Biochemist: The target is the molybdopterin synthase catalytic subunit from unclassified Desulfobacterales: MDPASMIHAIKQDPRYPECGMILCHNGVVRGRSLSGRPVSALDVKVDRNRLEDILAEQRQRPGIIDIIADIREGLLQQGEDIMVVVIAGSTRKKALPVLSEVIDRIKKEVVNETEYFG

The starting minibinder is: GDDDDDLIEDLALLLKLMFDDKSSYSQIMIEANDDDDDDLLEAFANSLNENPSNDNTADIELPKEYEELFEKGIEEAKKKGFISDSFKIYVYYS

Here is the predicted structure of the unmutated complex.
């Protein structure tokens, strides 16, 4: 699911009038690692149950209207989307720290990545 | 000021979200109500999104009046370990 479609879904929520900020994080496979090595592919494994638990927990934080995520699994090439995470919150102060924590937990507890260099 | 401190922390989080990954780069889209601070963060994110990098650098254009704020955000992100101490940014001021 693409970012625009996910944002649109949030705008259809009956609670959308309470929304002050929508943040979308779109993670994409690099063509080169941070060390400069060419990256040919990224193999991604996803713990779907852990993801659902994290999102359900984080949705309970004050000022959070919704959090939705779409994470691709399998062998991904340079330039392909890995994940899209969208959060809707009442204000920036409520939404931004939660997004940061959600992304941290996804990377630590949900996603396992193996880089293949060219 | 204390209001600037909140915005500096939020800018540091934005930088973390965009540059804290070895195997991927991140783009951040922001849709917010008409708050000047939210509009500023959106402008920073849009500028950074246009220059996705495979290393610890960015090349962006900013209004001159935001130079100090942005530099404090970078410093805060480095202080918290959100981005590398060697992070470099090339800014065009207008």
């Amino acid at each position: 699911m693409d970012p625009a479609s996910m944002i649109h879904a949030i705008k259809q929520d009956p609670r959308y009038p309470e929304c002050g900020m929508i943040l979308c994080h779109n993670g994409v496979v690099r063509g080169r690692s941070l060390s400069g090595r060419p990256v040919s592919a990224l193999d991604v494994k996803v713990d779907r149950n852990r993801l659902e638990d994290i999102l359900a927990e984080q949705r309970q934080r004050p000022g959070i209207i919704d959090i939705i995520a779409d994470i691709r699994e399998g062998l991904l090439q340079q330039g392909e989307d890995i994940m899209v995470v969208v959060i809707a919150g009442s204000t920036r102060k409520k939404a931004l720290p939660v997004l940061s924590e959600v992304i941290d937990r996804i990377k630590k507890e949900v996603v396992n990545e193996t880089e293949y260099f060219g | 000021g204390d209001d600037d401190d909140d915005l500096i922390e939020d800018l540091a989080l934005l930088l973390k979200l965009m540059f804290d990954d070895k195997s991927s780069y991140s783009q951040i889209m922001i849709e917010a109500n008409d708050d000047d601070d939210d509009d500023l963060l959106e402008a920073f994110a849009n500028s950074l999104n246009e220059n996705p990098s495979n290393d610890n650098t960015a090349d962006i254009e900013l209004p001159k009046e935001y130079e100090e704020l942005f530099e404090k955000g970078i410093e805060e992100a480095k202080k918290k370990g959100f981005i590398s101490d060697s992070f470099k940014i090339y800014v065009y001021y207008s």

Structural biologist: Every structure and every effect on binding here is predicted, not measured.

Biochemist: True or false: the binder mutant with S24T and D38E outperforms the starting design.

Structural biologist: False, it is predicted to underperform. In a binder loop, T24 keeps the backbone hydrogen bond to target R30 and adds packing against V28 and I82. In helix 2, however, D38 rests on target M21 and forms a salt bridge with R92, and the longer glutamate holds neither. That loss may outweigh the new packing, and the starting design remains the current lead.

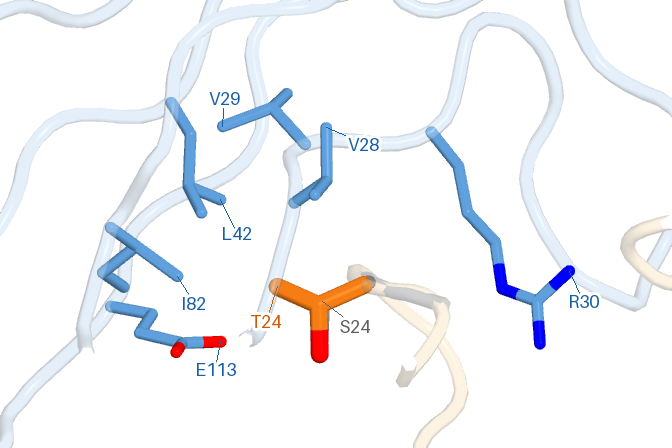
S24T near target V28, R30 and I82, with the old side chain gray, the new one orange and target residues blue. The close-ups each come from a single predicted structure, whose polar contacts are dashed; the description keeps to bonds found in a majority of the models.

Biochemist: Do K16G, D21P and A32F together weaken or strengthen the association?

Structural biologist: They weaken it greatly in the prediction. Glycine in helix 1 gives up K16's hydrogen bond to target S100 and salt bridge with D104. Proline in the following loop removes D21's salt bridge with target K107. In strand 1, F32 gains packing on target M21, apparently too little compensation.

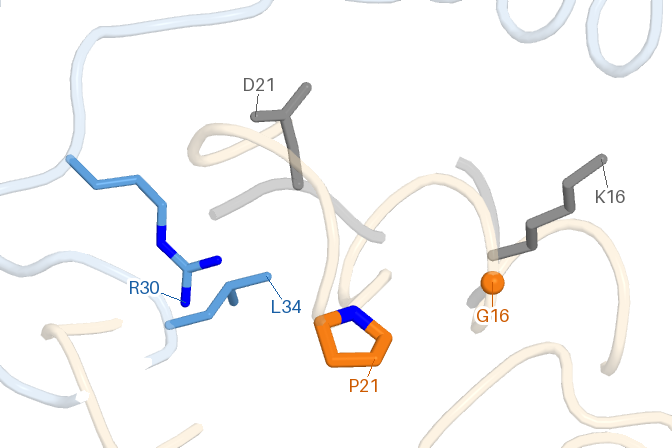
D21P and K16G with target R30 and L34, the old binder overlaid on the new pose.

Biochemist: What happens to binding with S23H and N54Q?

Structural biologist: It is expected to stay put. The histidine preserves the loop's backbone pairing with target R30 and trades a hydrogen bond to E113 for one to E115. Binder loop position 54 only grazes the target with either amide. Neither substitution is kept.

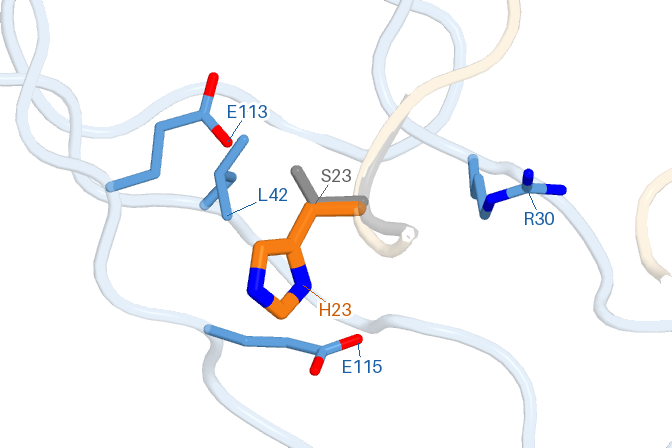
S23H among target R30, L42, E113 and E115.

Biochemist: True or false: D38N with L41K beats the current lead.

Structural biologist: False, predicted binding is far worse. Both helix 2 positions let go: D38's contacts with target M21 and R92 disappear, as does L41's packing on R92. Removing a negative charge and adding a positive one plausibly makes this helix a poor neighbor for arginine.

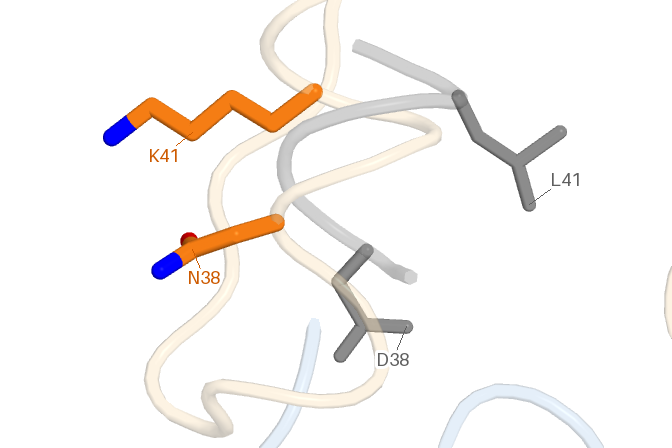
D38N and L41K, with the old binder overlaid on the new pose.

Biochemist: Does the mutant with S24E and S53D weaken or strengthen the association?

Structural biologist: It strengthens the modelled association and becomes the current lead. Both loop positions retain their backbone hydrogen bonds to target R30. E24 now reaches target I82 and forms a salt bridge with K107, despite lying near the like-charged E113. D53 adds packing on target R30 and a hydrogen bond to the G31 backbone. Either substitution, or both, could supply the gain.

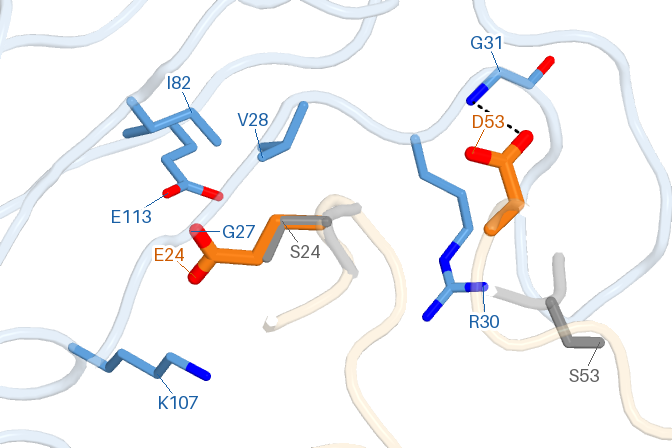
S24E and S53D with target R30, G31, I82, K107 and E113.

Biochemist: What happens to binding with E24D, Y25N and I28P?

Structural biologist: It is predicted to fall sharply, and the binder can no longer be placed reliably. In the current lead, Y25 pairs its backbone with target V28 and I28 lies against target H25. Proline lacks a backbone amide hydrogen and suits strands poorly, so it may disrupt strand 1, but the other substitutions could also contribute.

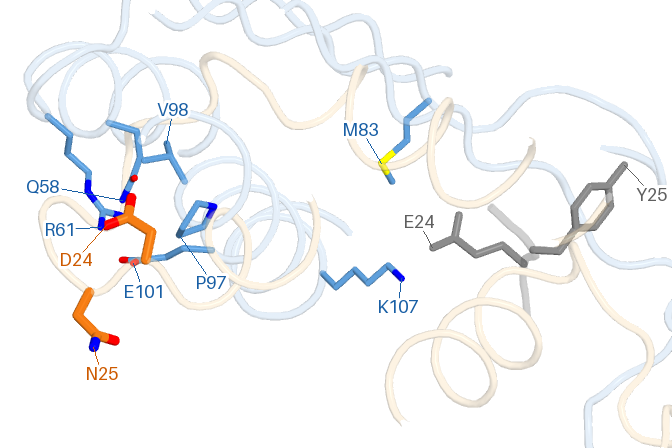
E24D and Y25N, the mutant overlaid on the earlier pose, with target residues including M83, E101 and K107.

Biochemist: True or false: S26D with D55N outperforms the current lead.

Structural biologist: False, it is expected to do far worse, again without a trustworthy bound arrangement. Beforehand, S26 in strand 1 just brushes target H25 and N26, while loop residue D55 forms a salt bridge with target R32. A charge on the pairing strand may be hard to accommodate, and asparagine cannot keep that bridge, but there are no dependable new contacts to settle the cause.

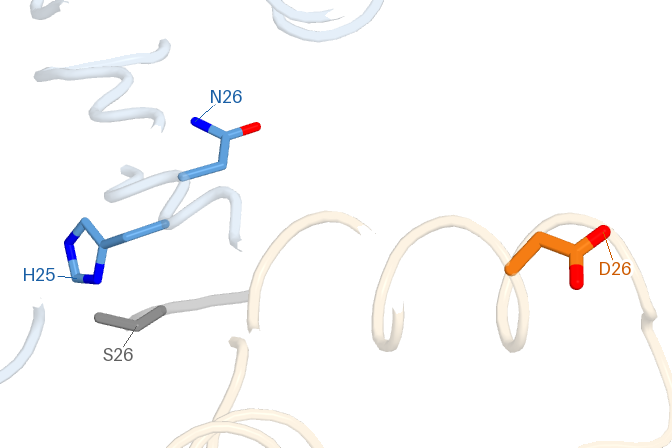
S26D beside target H25 and N26, the mutant overlaid on the earlier pose.

Biochemist: Do D6G and A32E weaken or strengthen binding?

Structural biologist: They weaken predicted binding. Glycine removes helix 1's salt bridge from D6 to target K93. In strand 1, E32 gains hydrogen bonds to target Y16 and the I22 backbone, but neighboring binder N33 loses its backbone pairing with target G20. The added contacts seem not to cover the losses.

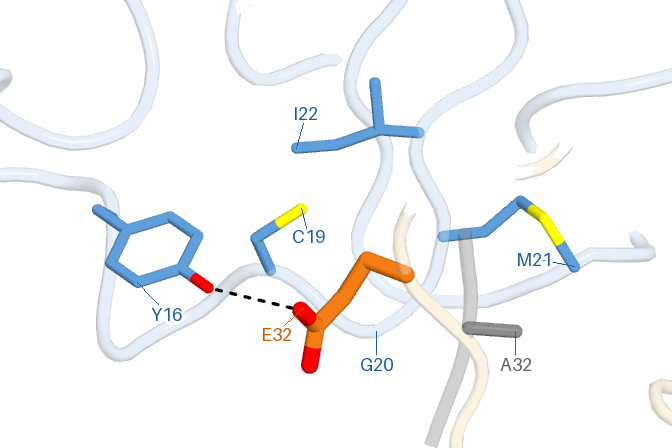
A32E with target Y16, G20, M21 and I22.

Biochemist: What happens with E24A and L41I?

Structural biologist: Computed binding stays about level, so the current lead stands. Alanine gives up contact with target I82 and K107, but also escapes the like charge of E113, and binder S26 regains a hydrogen bond to target H25. Isoleucine packs against target R92 as leucine does. This suggests that E24's salt bridge is dispensable.

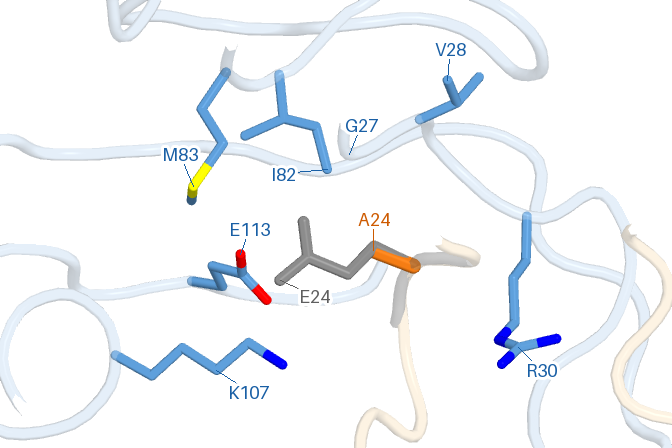
E24A near target R30, I82, K107 and E113.

Biochemist: True or false: the K22P, E24Q and Y25K mutant beats the current lead.

Structural biologist: True, it is predicted to bind better, and all three are carried forward. Q24 still lies against target I82, without the K107 salt bridge or a negative charge beside E113. K25 keeps the backbone pairing with target V28 but loses tyrosine's packing, and P22 only skims target R30. Less repulsion or a stiffer loop might help, though the contacts alone don't explain the gain.

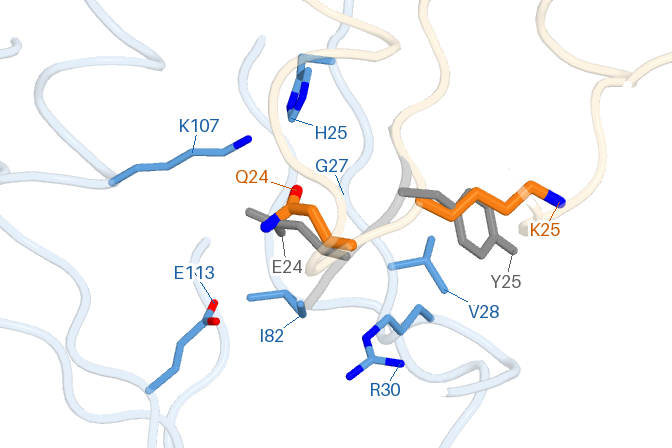
E24Q and Y25K with target V28, R30, I82, K107 and E113.

Biochemist: Do L13W and E31H weaken or strengthen the association?

Structural biologist: They are expected to weaken it. In strand 1, H31 keeps the backbone pairing with target I22 but loses the salt bridge to K11. In helix 1, W13 adds target S100 to its contacts with L96 and P97, while binder L17 comes away from target I103. The lost charge pair or tryptophan's bulk could be responsible.

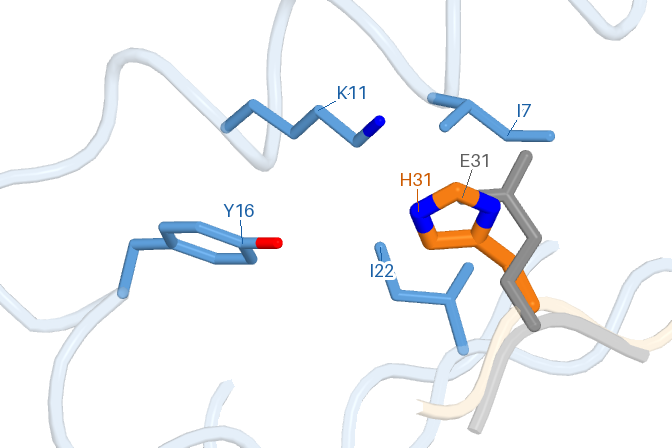
E31H near target I7, K11, Y16 and I22.

Biochemist: What happens to binding with N33K and D55P?

Structural biologist: It goes up in the prediction, making this mutant the current lead. By this stage D55 has no stable partner, whereas proline nestles against target R30, S33 and L34. K33 keeps its loop's backbone pairing with target G20. The proline packing is an appealing explanation, though neither substitution is tried alone.

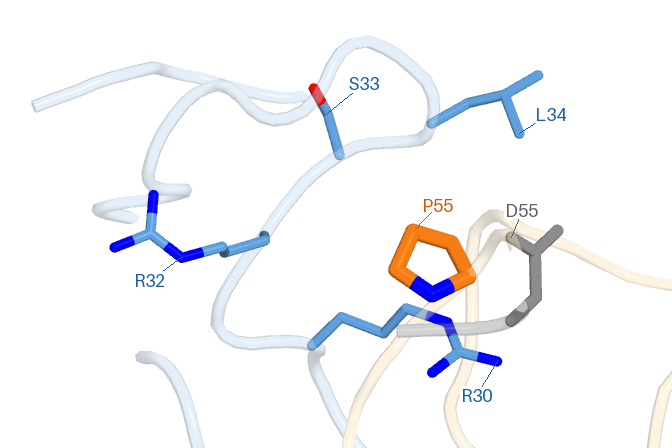
D55P with target R30, R32, S33 and L34, the old binder overlaid on the new pose.

Biochemist: True or false: L17I with D37Y outperforms the current lead.

Structural biologist: False, modelled binding is far worse, and the contacts give no clear reason. I17 meets the same target L99, S100 and I103 as leucine, and position 37 in helix 2 only brushes target R92 either way. Isoleucine's branching near the backbone may suit helix 1 less well, or the lost negative charge may matter.

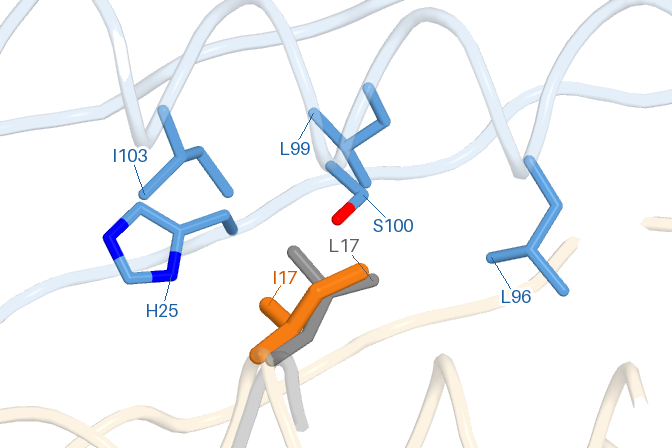
L17I among target L96, L99, S100 and I103.

Biochemist: Do D6F and S26A weaken or strengthen binding?

Structural biologist: They weaken computed binding. F6 gains packing against target K93, but alanine lacks the hydroxyl for S26's hydrogen bond to target H25. Elsewhere, binder K33 loses its pairing with target G20, and binder D53 its salt bridge with target R30, so the cost may be spread out.

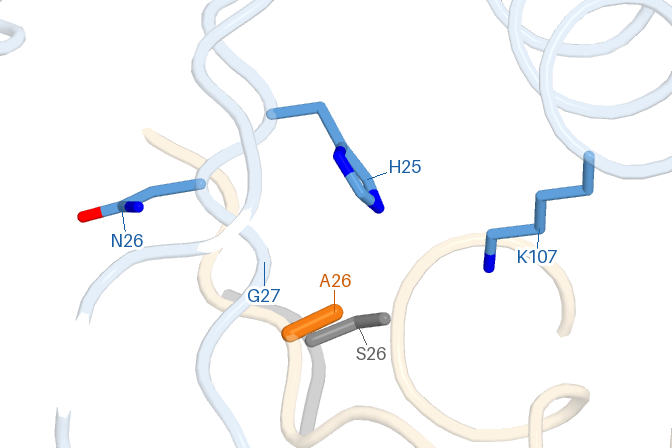
S26A beside target H25, N26, G27 and K107.

Biochemist: What happens with L11I, L13I and M29I?

Structural biologist: Predicted binding hardly moves, and none is kept. In helix 1, position 11 has no lasting target contact either way, and I13 holds target L96 while losing P97. In strand 1, I29 reproduces methionine's packing on target P3 and C24 and its backbone pairing, consistent with isoleucine's liking for strands.

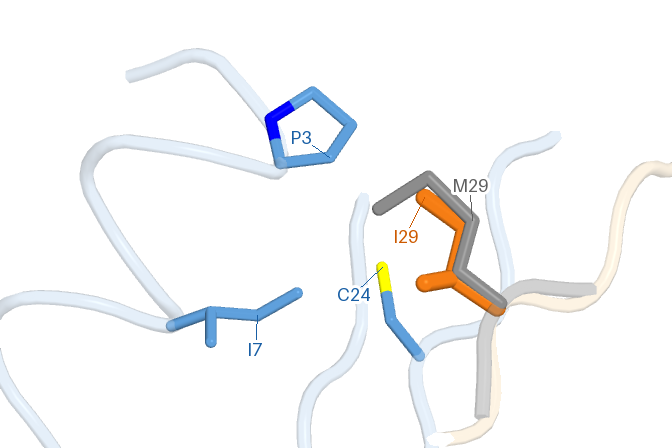
M29I with target P3, I7 and C24.

Biochemist: True or false: K25G with E31D beats the current lead.

Structural biologist: False, it is predicted to fall far short. G25 still pairs with target V28 but loses the packing on R30. D31 retains both the salt bridge to target K11 and the pairing with I22. Such small contact changes don't account for the drop, though glycine and aspartate are both poor strand formers and may destabilize strand 1.

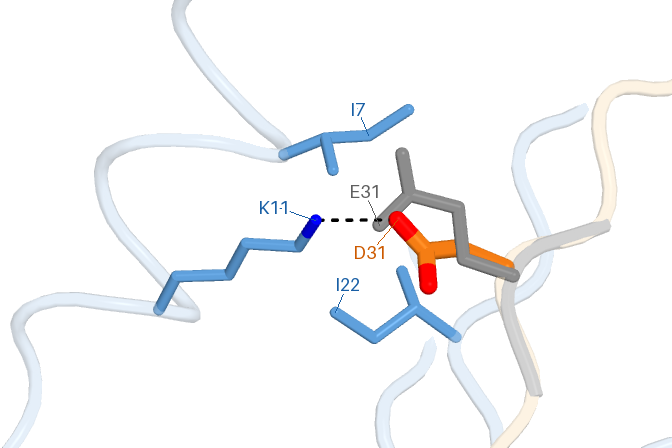
E31D near target I7, K11 and I22.

Biochemist: Which design is best overall?

Structural biologist: The one carrying K22P, S24Q (by way of E24), Y25K, N33K, S53D and D55P. Its interface is confidently modelled, and it is predicted to bind far better than the start: GDDDDDLIEDLALLLKLMFDDPSQKSQIMIEAKDDDDDDLLEAFANSLNENPDNPNTADIELPKEYEELFEKGIEEAKKKGFISDSFKIYVYYS

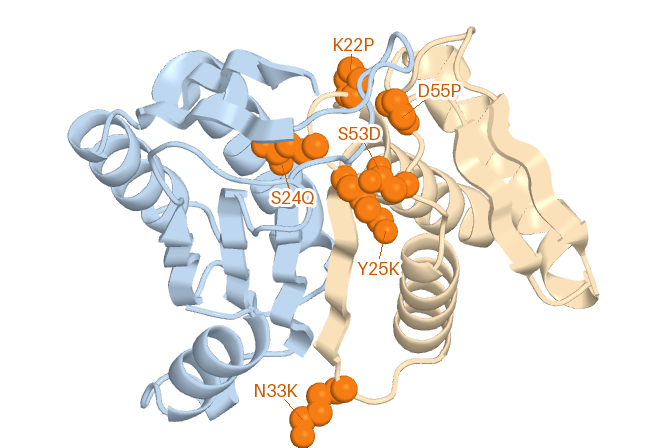
The final complex, with the target pale blue, the binder pale orange and side chains that differ from the start as orange spheres.

Biochemist: What does this target want from a binder?

Structural biologist: The predictions favor a binder strand, from position 25 to 31, that pairs with the target's backbone from V28 to I22. Along it they favor serine at 26 for target H25, hydrophobic side chains at 28 to 30, and glutamate at 31 for target K11.

On binder helix 1, aliphatic residues at 13 and 17 cover the target helix from L96 to I103, flanked by charge pairs: binder D10 with target R92 and K93, binder K16 with D104, and binder loop residue D21 with K107. Helix 2 meets target R92 with aspartate at 38 and leucine or isoleucine at 41. In the loops, the best design puts glutamine at 24 against target I82, and aspartate at 53 and proline at 55 around target R30.

Because the substitutions come in groups, individual preferences are inferences. Still, the predictions argue against proline, glycine or aspartate in the pairing strand, against giving up the salt bridges at binder positions 16, 21, 31 and 38, and against assuming that a bulkier side chain or an extra contact will help.